The target, a site-specific integrase from Acinetobacter: IGCTVDFRCRLVHLEIILLKKPSRTALCNKAILNWLKEKYIADYPIVYWYFVVAFWTGCRPSEIIALTWQDVDFLNKQIYINKGRVNGVQQETTKTNKARFVDLNDFAFEAFQQLRLLTYLKYEHVFICDETGKEFTTQKSLSEKFVASLKANGIRYRPAYNTRHTYATVCLMNGLNPVYVASQLGHSLVMLMKRYAKWINSDKNKEEIAKISNSAKIVPKEKGIKLCI

The starting design, an 80-residue minibinder: DKKLKKEIEELEEKSEKLIKELKSFKDHPDVKAILKEAQFRKDLIEKFMEESNDEKSIIRLLKRLVNFLEKQIKKIKEEQ

The predicted pose of the binder on its target:
């Protein structure tokens, strides 16, 4: 059971406007995010905006808590993911993860605009724990809040990393280019295809093949006349 | 602290010099947006300075502004 009817109805309207074909996953995300908003926006707004970023960028929790304001590009609506925090230790993206730029959709960009009003002036880090006044050293408290949100919405347990899987699914269901999605998530294309292939498989075969016909319309006709006699 | 206040003055002067240099590229398509972001940052810093005497934070914020402007000007020059 996951969401109340009234809650789902209001959120579905907004999600349908933003998504071509809303999924059960997208509906559950809105229920979770609304619960987190009602719970945290007044007293712990940084926690709420953390989850908006997690859901709408698909970045790893360790990468998100490590963000500094130097990493945020408001002009190009991008963030630079080049480090993470594991067990209180900042790690560079050296062996298994390369640095990458992640594009911000309107929801994620709004989150950074709001965070800028909260932490930009006093802190180097984007995400500051409201209770300690210091950057998050681990994702533990955030993971616990994520799990609580699942329980409150009648959704079976999933680890906090699930926001990343959910974002990948949403992107692919909406027809985003898989190569682009892999680059945004820091996945190899092979890993993305292996894990998410069923959301890439499309009932729109006619639309896909039609792209070849549209490409032929772009080709200048004078080059086709180079029929050497 | 006189050392910190001097550094603040130097950073403010540098930011104004960089903004002037940026305006010399006014025909570049990105300059208007860059100047708007720079002005937004200046307004935030000025408001913070009115409400706080935290000179170390002011220096940090001014360094961010200067670094932002230097990066944008370098990028514009490389695109010529």
């Amino acid at each position: 059971i996951g969401c109340t009817v009234d809650f789902r109805c209001r959120l579905v309207h907004l999600e349908i406007i933003l998504l071509k074909k809303p999924s059960r996953t997208a509906l559950c995300n809105k229920a979770i995010l609304n619960w987190l908003k009602e719970k945290y926006i007044a007293d712990y707004p940084i926690v709420y905006w953390y989850f908006v970023v997690a859901f709408w960028t698909g970045c790893r929790p360790s990468e998100i808590i490590a963000l500094t304001w130097q990493d945020v590009d408001f002009l190009n609506k991008q963030i630079y993911i080049n480090k993470g925090r594991v067990n209180g230790v900042q790690q560079e993206t050296t062996k298994t993860n390369k640095a990458r730029f992640v594009d911000l959709n309107d929801f994620a960009f709004e989150a950074f605009q709001q965070l800028r009003l909260l932490t930009y002036l006093k802190y180097e880090h984007v995400f500051i724990c409201d209770e300690t006044g210091k950057e998050f050293t681990t994702q533990k408290s955030l993971s616990e809040k994520f799990v609580a949100s699942l329980k409150a919405n009648g959704i079976r347990y999933r680890p906090a990393y699930n926001t990343r899987h959910t974002y990948a699914t949403v992107c692919l269901m909406n027809g985003l280019n898989p190569v682009y999605v892999a680059s945004q998530l820091g996945h190899s294309l092979v890993m993305l295809m292996k894990r998410y292939a069923k959301w890439i498989n499309s009932d729109k075969n006619k639309e896909e093949i039609a792209k070849i016909s549209n490409s032929a319309k772009i080709v200048p006709k004078e080059k086709g006349i180079k029929l050497c006699i | 602290d006189k050392k910190l206040k001097k550094e603040i003055e130097e950073l403010e002067e540098k930011s104004e010099k960089l903004i002037k240099e940026l305006k010399s590229f006014k025909d570049h398509p990105d300059v208007k947006a860059i100047l708007k972001e720079a002005q937004f940052r200046k307004d935030l810093i000025e408001k913070f300075m009115e409400e706080s005497n935290d000179e170390k934070s002011i220096i940090r914020l001014l360094k961010r502004l200067v670094n932002f402007l230097e990066k944008q000007i370098k990028k514009i020059k490389e695109e010529q």

The site centered on the target's helical residues R116, Y120 and L121, with W69, L75, K122 and Y123 around them. From binder helix 2, E37 formed a salt bridge with R116, F40 lay against that arginine, and R41 put another positive charge near it. Binder L44 and F48 rested on target Y120 and L121, respectively. From helix 3, R60 and R64 hydrogen-bonded to the target backbone between Y120 and Y123, L61 covered Y120 and L121, and F68 met the target's loop residue L75.

All structures and outcomes here were computed, so any effect on binding is a prediction that no experiment has checked. Each candidate was built on the best design so far, the incumbent, and compared with it.

Q39L/L44M ranked better than the starting design and became the incumbent. In helix 2, L44 had touched only target Y120, whereas the longer, more flexible methionine reached R116 as well. Position 39 had no stable contact either way, and binder R60 stopped leaning on target K122. The methionine's reach was the likelier source of the gain, although the two changes were not separated.

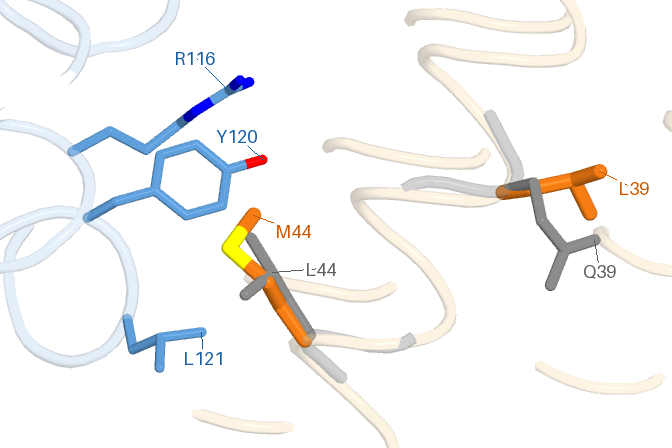
L44M and Q39L with target R116, Y120 and L121, showing old side chains in gray, new ones in orange and target residues in blue. Only one of the repeated predictions is pictured each time, with dashes for its possible hydrogen bonds; the text follows the consensus of the predictions, so the two can differ.

E37Y/R64E ranked far worse. The changes removed the acid paired with target R116 and reversed the charge of the arginine that had lain against target W69 and Y120 while bonding to the backbone. No reliable pose emerged, so the new contacts were unknown, and either loss could have been responsible.

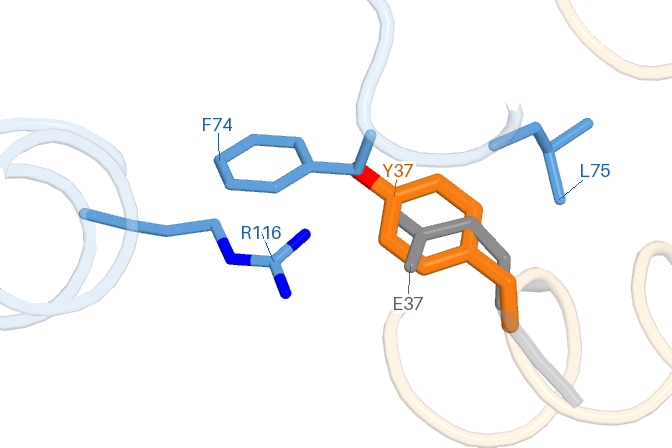
E37Y superimposed on the incumbent's pose, with target F74, L75 and R116.

With E55D/S57N/N67R, the design ranked better, and all three helix 3 changes were carried forward. S57 had only grazed target L121 and K122, but asparagine, which has a longer side chain ending in an amide, hydrogen-bonded to the L121 backbone. That bond plausibly outweighed binder L61 losing its contact with target Y120. Positions 55 and 67 made no lasting contact before or after.

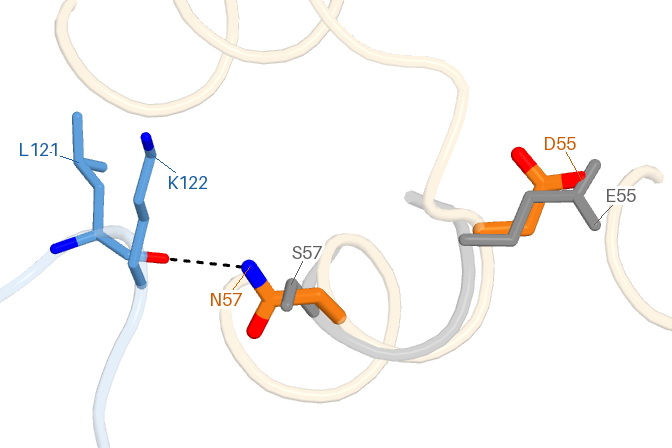
S57N and E55D, shown with target L121 and K122.

E13K/R41Q/F48Y/E50K ranked better and took over as the incumbent. Glutamine at 41 removed the positive charge beside target R116 and just brushed Y120. Tyrosine at 48 kept the phenylalanine's contact with target L121 but not the one with K122, while positions 13 and 50 stayed out of the interface. Relief of charge repulsion may have contributed, but this candidate could not assign credit among its four changes.

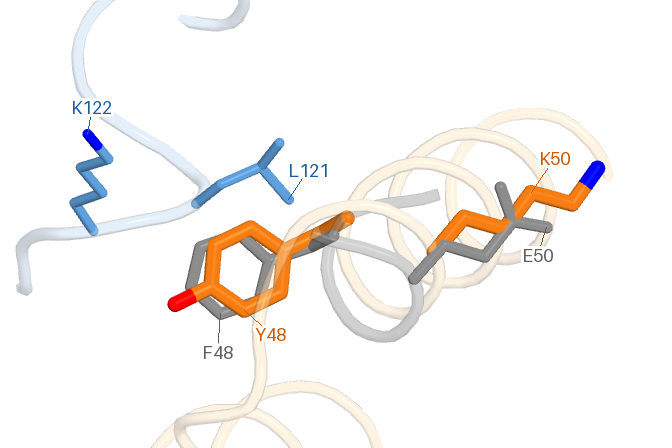
F48Y and E50K, with L121 and K122 of the target.

E37R/R60K/L61S came out far worse and could not be placed on the target with confidence. In the incumbent, E37 touched target L75 and paired with R116, R60 bonded to the L121 backbone and formed a salt bridge with target E124, and L61 rested on L121. Arginine at 37 would be expected to repel R116, lysine offers fewer hydrogen bond donors than arginine, and serine gives up leucine's hydrophobic surface. Any of these could have hurt.

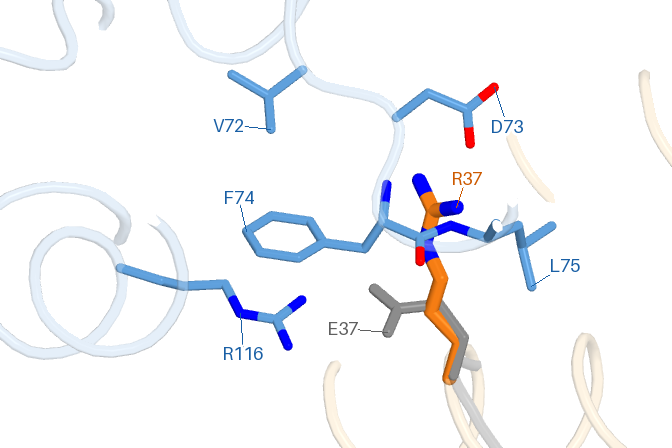
E37R overlaid on the incumbent's pose, with target V72, D73, F74, L75 and R116.

E46D/E70K ranked about the same, so the incumbent stayed. One change shortened an acid in binder helix 2 and the other reversed a charge in helix 3. Neither position engaged the target steadily in either form, which probably explained why even the charge reversal was tolerated.

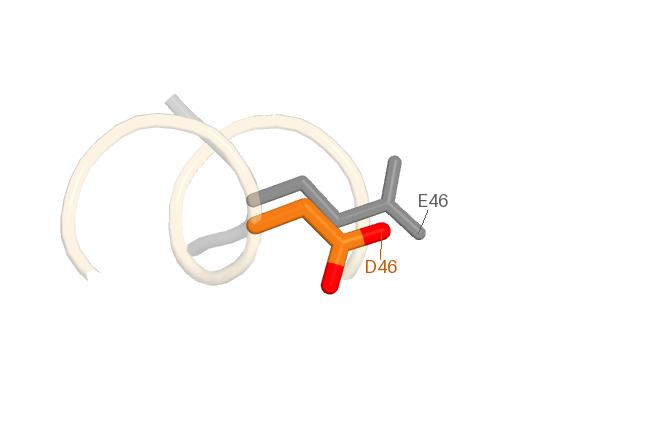
E46D on the binder, with no target residue near enough to draw.

The candidate E37D/F40L/R64E/Q72A ranked worse. D37 preserved the salt bridge to target R116 but no longer touched target L75, and L40 lost the contact that the phenyl ring had made with R116. E64 hydrogen-bonded to target Y120, but gave up the arginine's packing there and its salt bridge to E124. A72 still met target L75.

Nearby, binder M44 came off Y120, L61 settled onto it, and R60 moved its backbone bond from L121 to Y120. A new salt bridge between binder K71 and target D73 apparently did not make up for the losses.

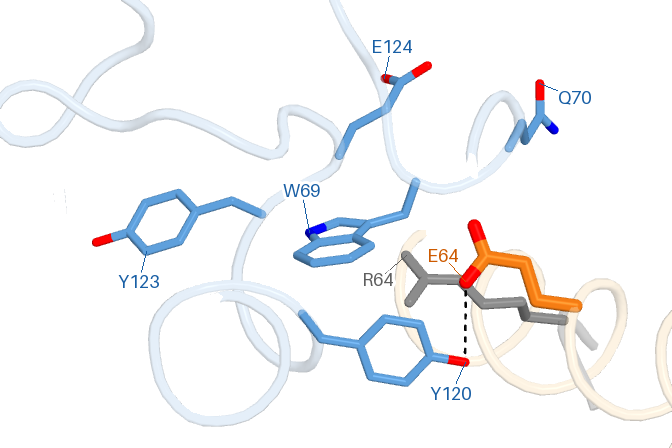
R64E among target W69, Q70, Y120, Y123 and E124.

Q41V/R60E/Q72V ranked far worse, leaving no trustworthy pose to inspect. The main suspect was R60E, which put an acid where arginine had paired with target E124 and bonded to the L121 backbone. However, Q72 had also contacted target L75, and valine is a poorer helix former than glutamine, so the other changes may have added to the damage.

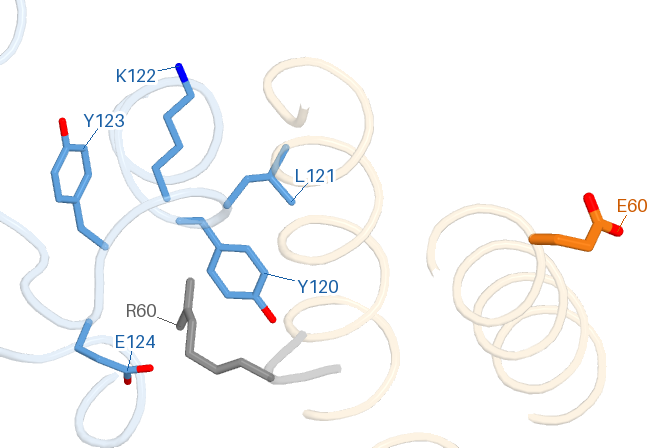
R60E placed in the incumbent's pose, beside target Y120, L121, K122, Y123 and E124.

I45V/K75L left the ranking essentially unchanged and was not kept. Isoleucine and valine at 45 both only skimmed target L121, and binder position 75 had no regular partner as lysine or leucine. There seemed to be little packing to gain or lose at either spot.

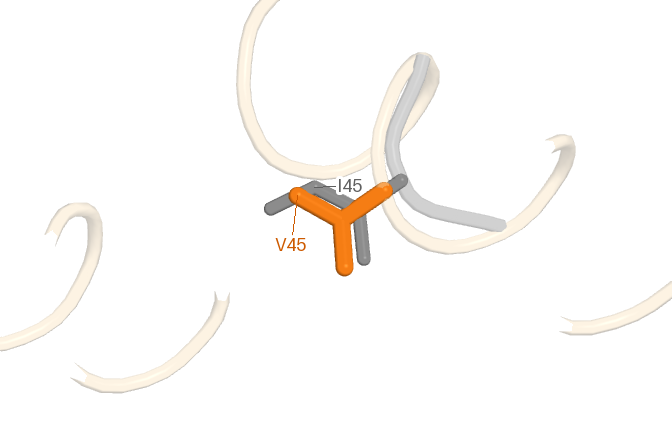
I45V in close-up, with no target residue within drawing range.

E37A/F40Y/M44L/Q72V ranked far worse, and its position on the target was unresolved. Alanine could not form the salt bridge that E37 had made with target R116. Leucine at 44 replaced a methionine that by now spanned target R116, Y120 and L121, and the ring at 40 was altered too. Disturbing several partners of R116 together was a reasonable explanation, though Q72V also changed a residue that had touched target L75.

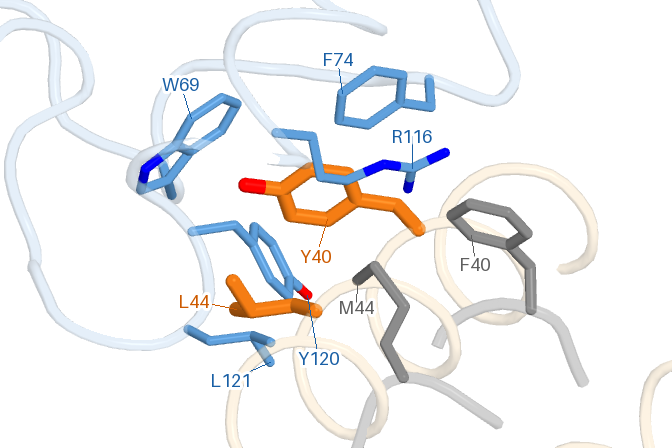
F40Y and M44L mapped onto the incumbent's pose, with target W69, F74, R116, Y120 and L121.

For R60D/R64F, the ranking was far worse. Both arginines had formed salt bridges with target E124 and hydrogen bonds to the nearby backbone. D60 made no persistent contact, while F64 lay against target W69, Q70 and Y120. Binder L61 picked up Y120, and Q72 lost target L75. The result suggested that aromatic packing could not replace the charge pairing and hydrogen bonding of the two arginines.

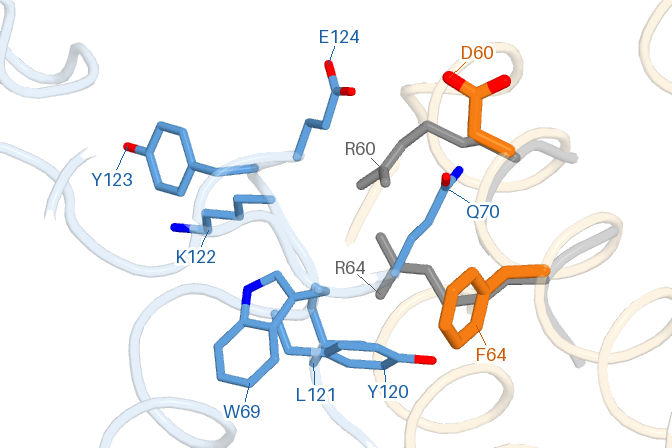
R64F and R60D with target W69, Q70 and the stretch from Y120 to E124.

L39E/F40Y/V66I ranked about level with the incumbent, which remained in place. Tyrosine at 40 sat against target R116 as phenylalanine had, and positions 39 and 66 had no stable target contact. Binder R64 gained a bond to the backbone of target Y123, while I34 slipped off target L75. The tolerance for glutamate at 39 supported the idea that L44M had driven the earlier Q39L/L44M gain.

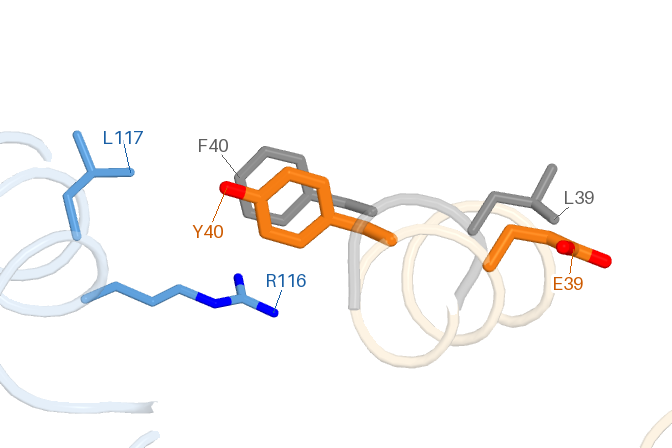
F40Y and L39E, shown with target R116 and L117.

Q41M/M44W/N57I/R60W ranked far worse and gave no dependable model of the complex. N57 and R60 had both bonded to the backbone of target L121. Isoleucine has no side-chain donor, and tryptophan could not replace the salt bridge to target E124. A rigid indole at 44 may also have crowded the space that methionine had filled, although no clash could be confirmed.

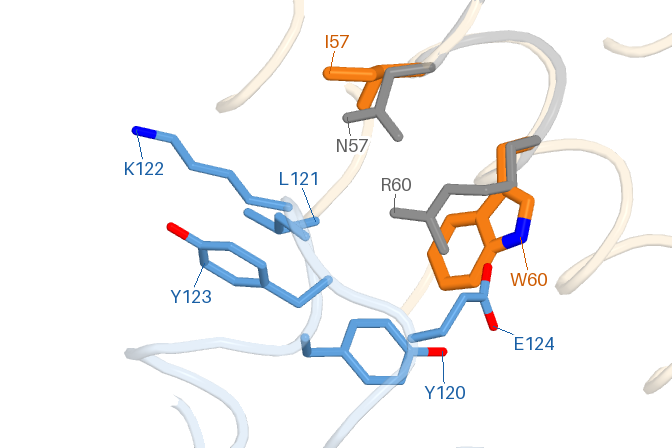
R60W and N57I set onto the incumbent's pose, alongside target Y120 through E124.

S24T/K26P/F40Y/V66I made no real difference to the ranking and was not adopted. Binder positions 24, in helix 1, and 26, in the following loop, stayed outside the interface, as did 66. Y40 again rested on target R116, and R64 again added a backbone bond to target Y123. Either aromatic ring seemed to serve at 40, and the extra bond brought no evident benefit.

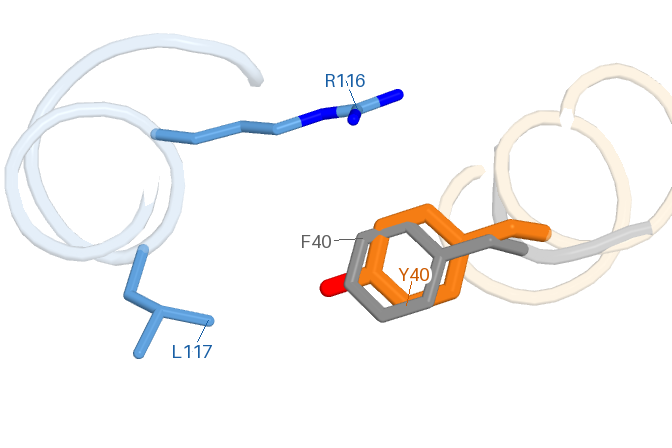
F40Y next to target R116 and L117.

E12Q/F25Y/Q41R ranked about the same, and the incumbent was retained. The two helix 1 positions had no steady partners on the target. Arginine at 41 restored the positive charge near target R116 without an apparent penalty. This weakened the case that removing repulsion explained the gain from E13K/R41Q/F48Y/E50K, which the contacts left unexplained.

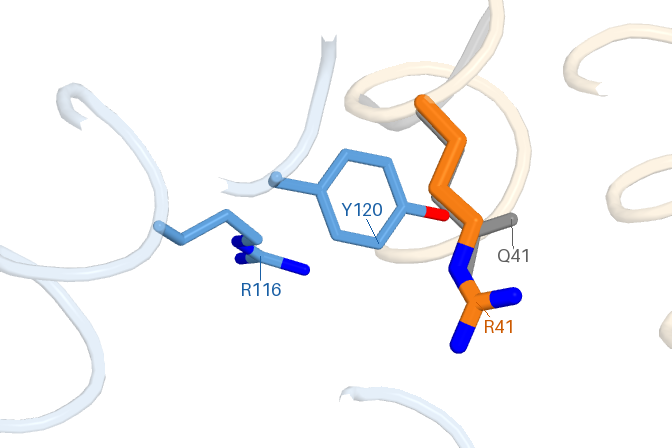
Q41R with target R116 and Y120.

The best design overall combined Q39L/L44M, E55D/S57N/N67R and E13K/R41Q/F48Y/E50K. It ranked far better than the start, and its interface was predicted with confidence.

Its sequence: DKKLKKEIEELEKKSEKLIKELKSFKDHPDVKAILKEALFQKDMIEKYMKESNDDKNIIRLLKRLVRFLEKQIKKIKEEQ

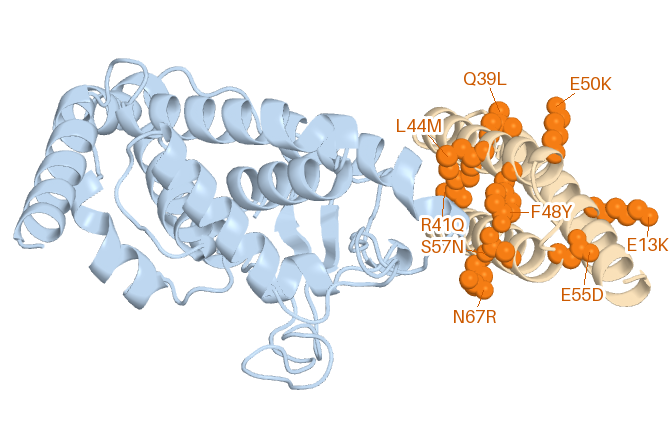
The whole final complex, with the target in pale blue, the binder in pale orange and side chains that differ from the start as orange spheres.

Around target R116, the predictions favored an acid at binder position 37, an aromatic ring at 40 and methionine at 44. Glutamate at 37 also reached target L75, phenylalanine and tyrosine both suited 40, and the methionine extended across to Y120 and L121. Binder Y48 and L61 supplied further hydrophobic surface against L121, while I34, F68 and Q72 gathered around target L75.

Along the target's Y120 to E124 stretch, the predictions favored hydrogen bond donors and positive charge: asparagine at 57 for the backbone, and arginines at 60 and 64 for both the backbone and E124. They argued against losing the acid at 37 or putting acidic or aromatic residues at 60 and 64, though those changes were always made alongside others. Candidates confined to outlying positions such as 45, 46, 70 and 75 of the binder did little, so the features to preserve were the acid facing R116, the arginines facing E124 and the nonpolar packing between them.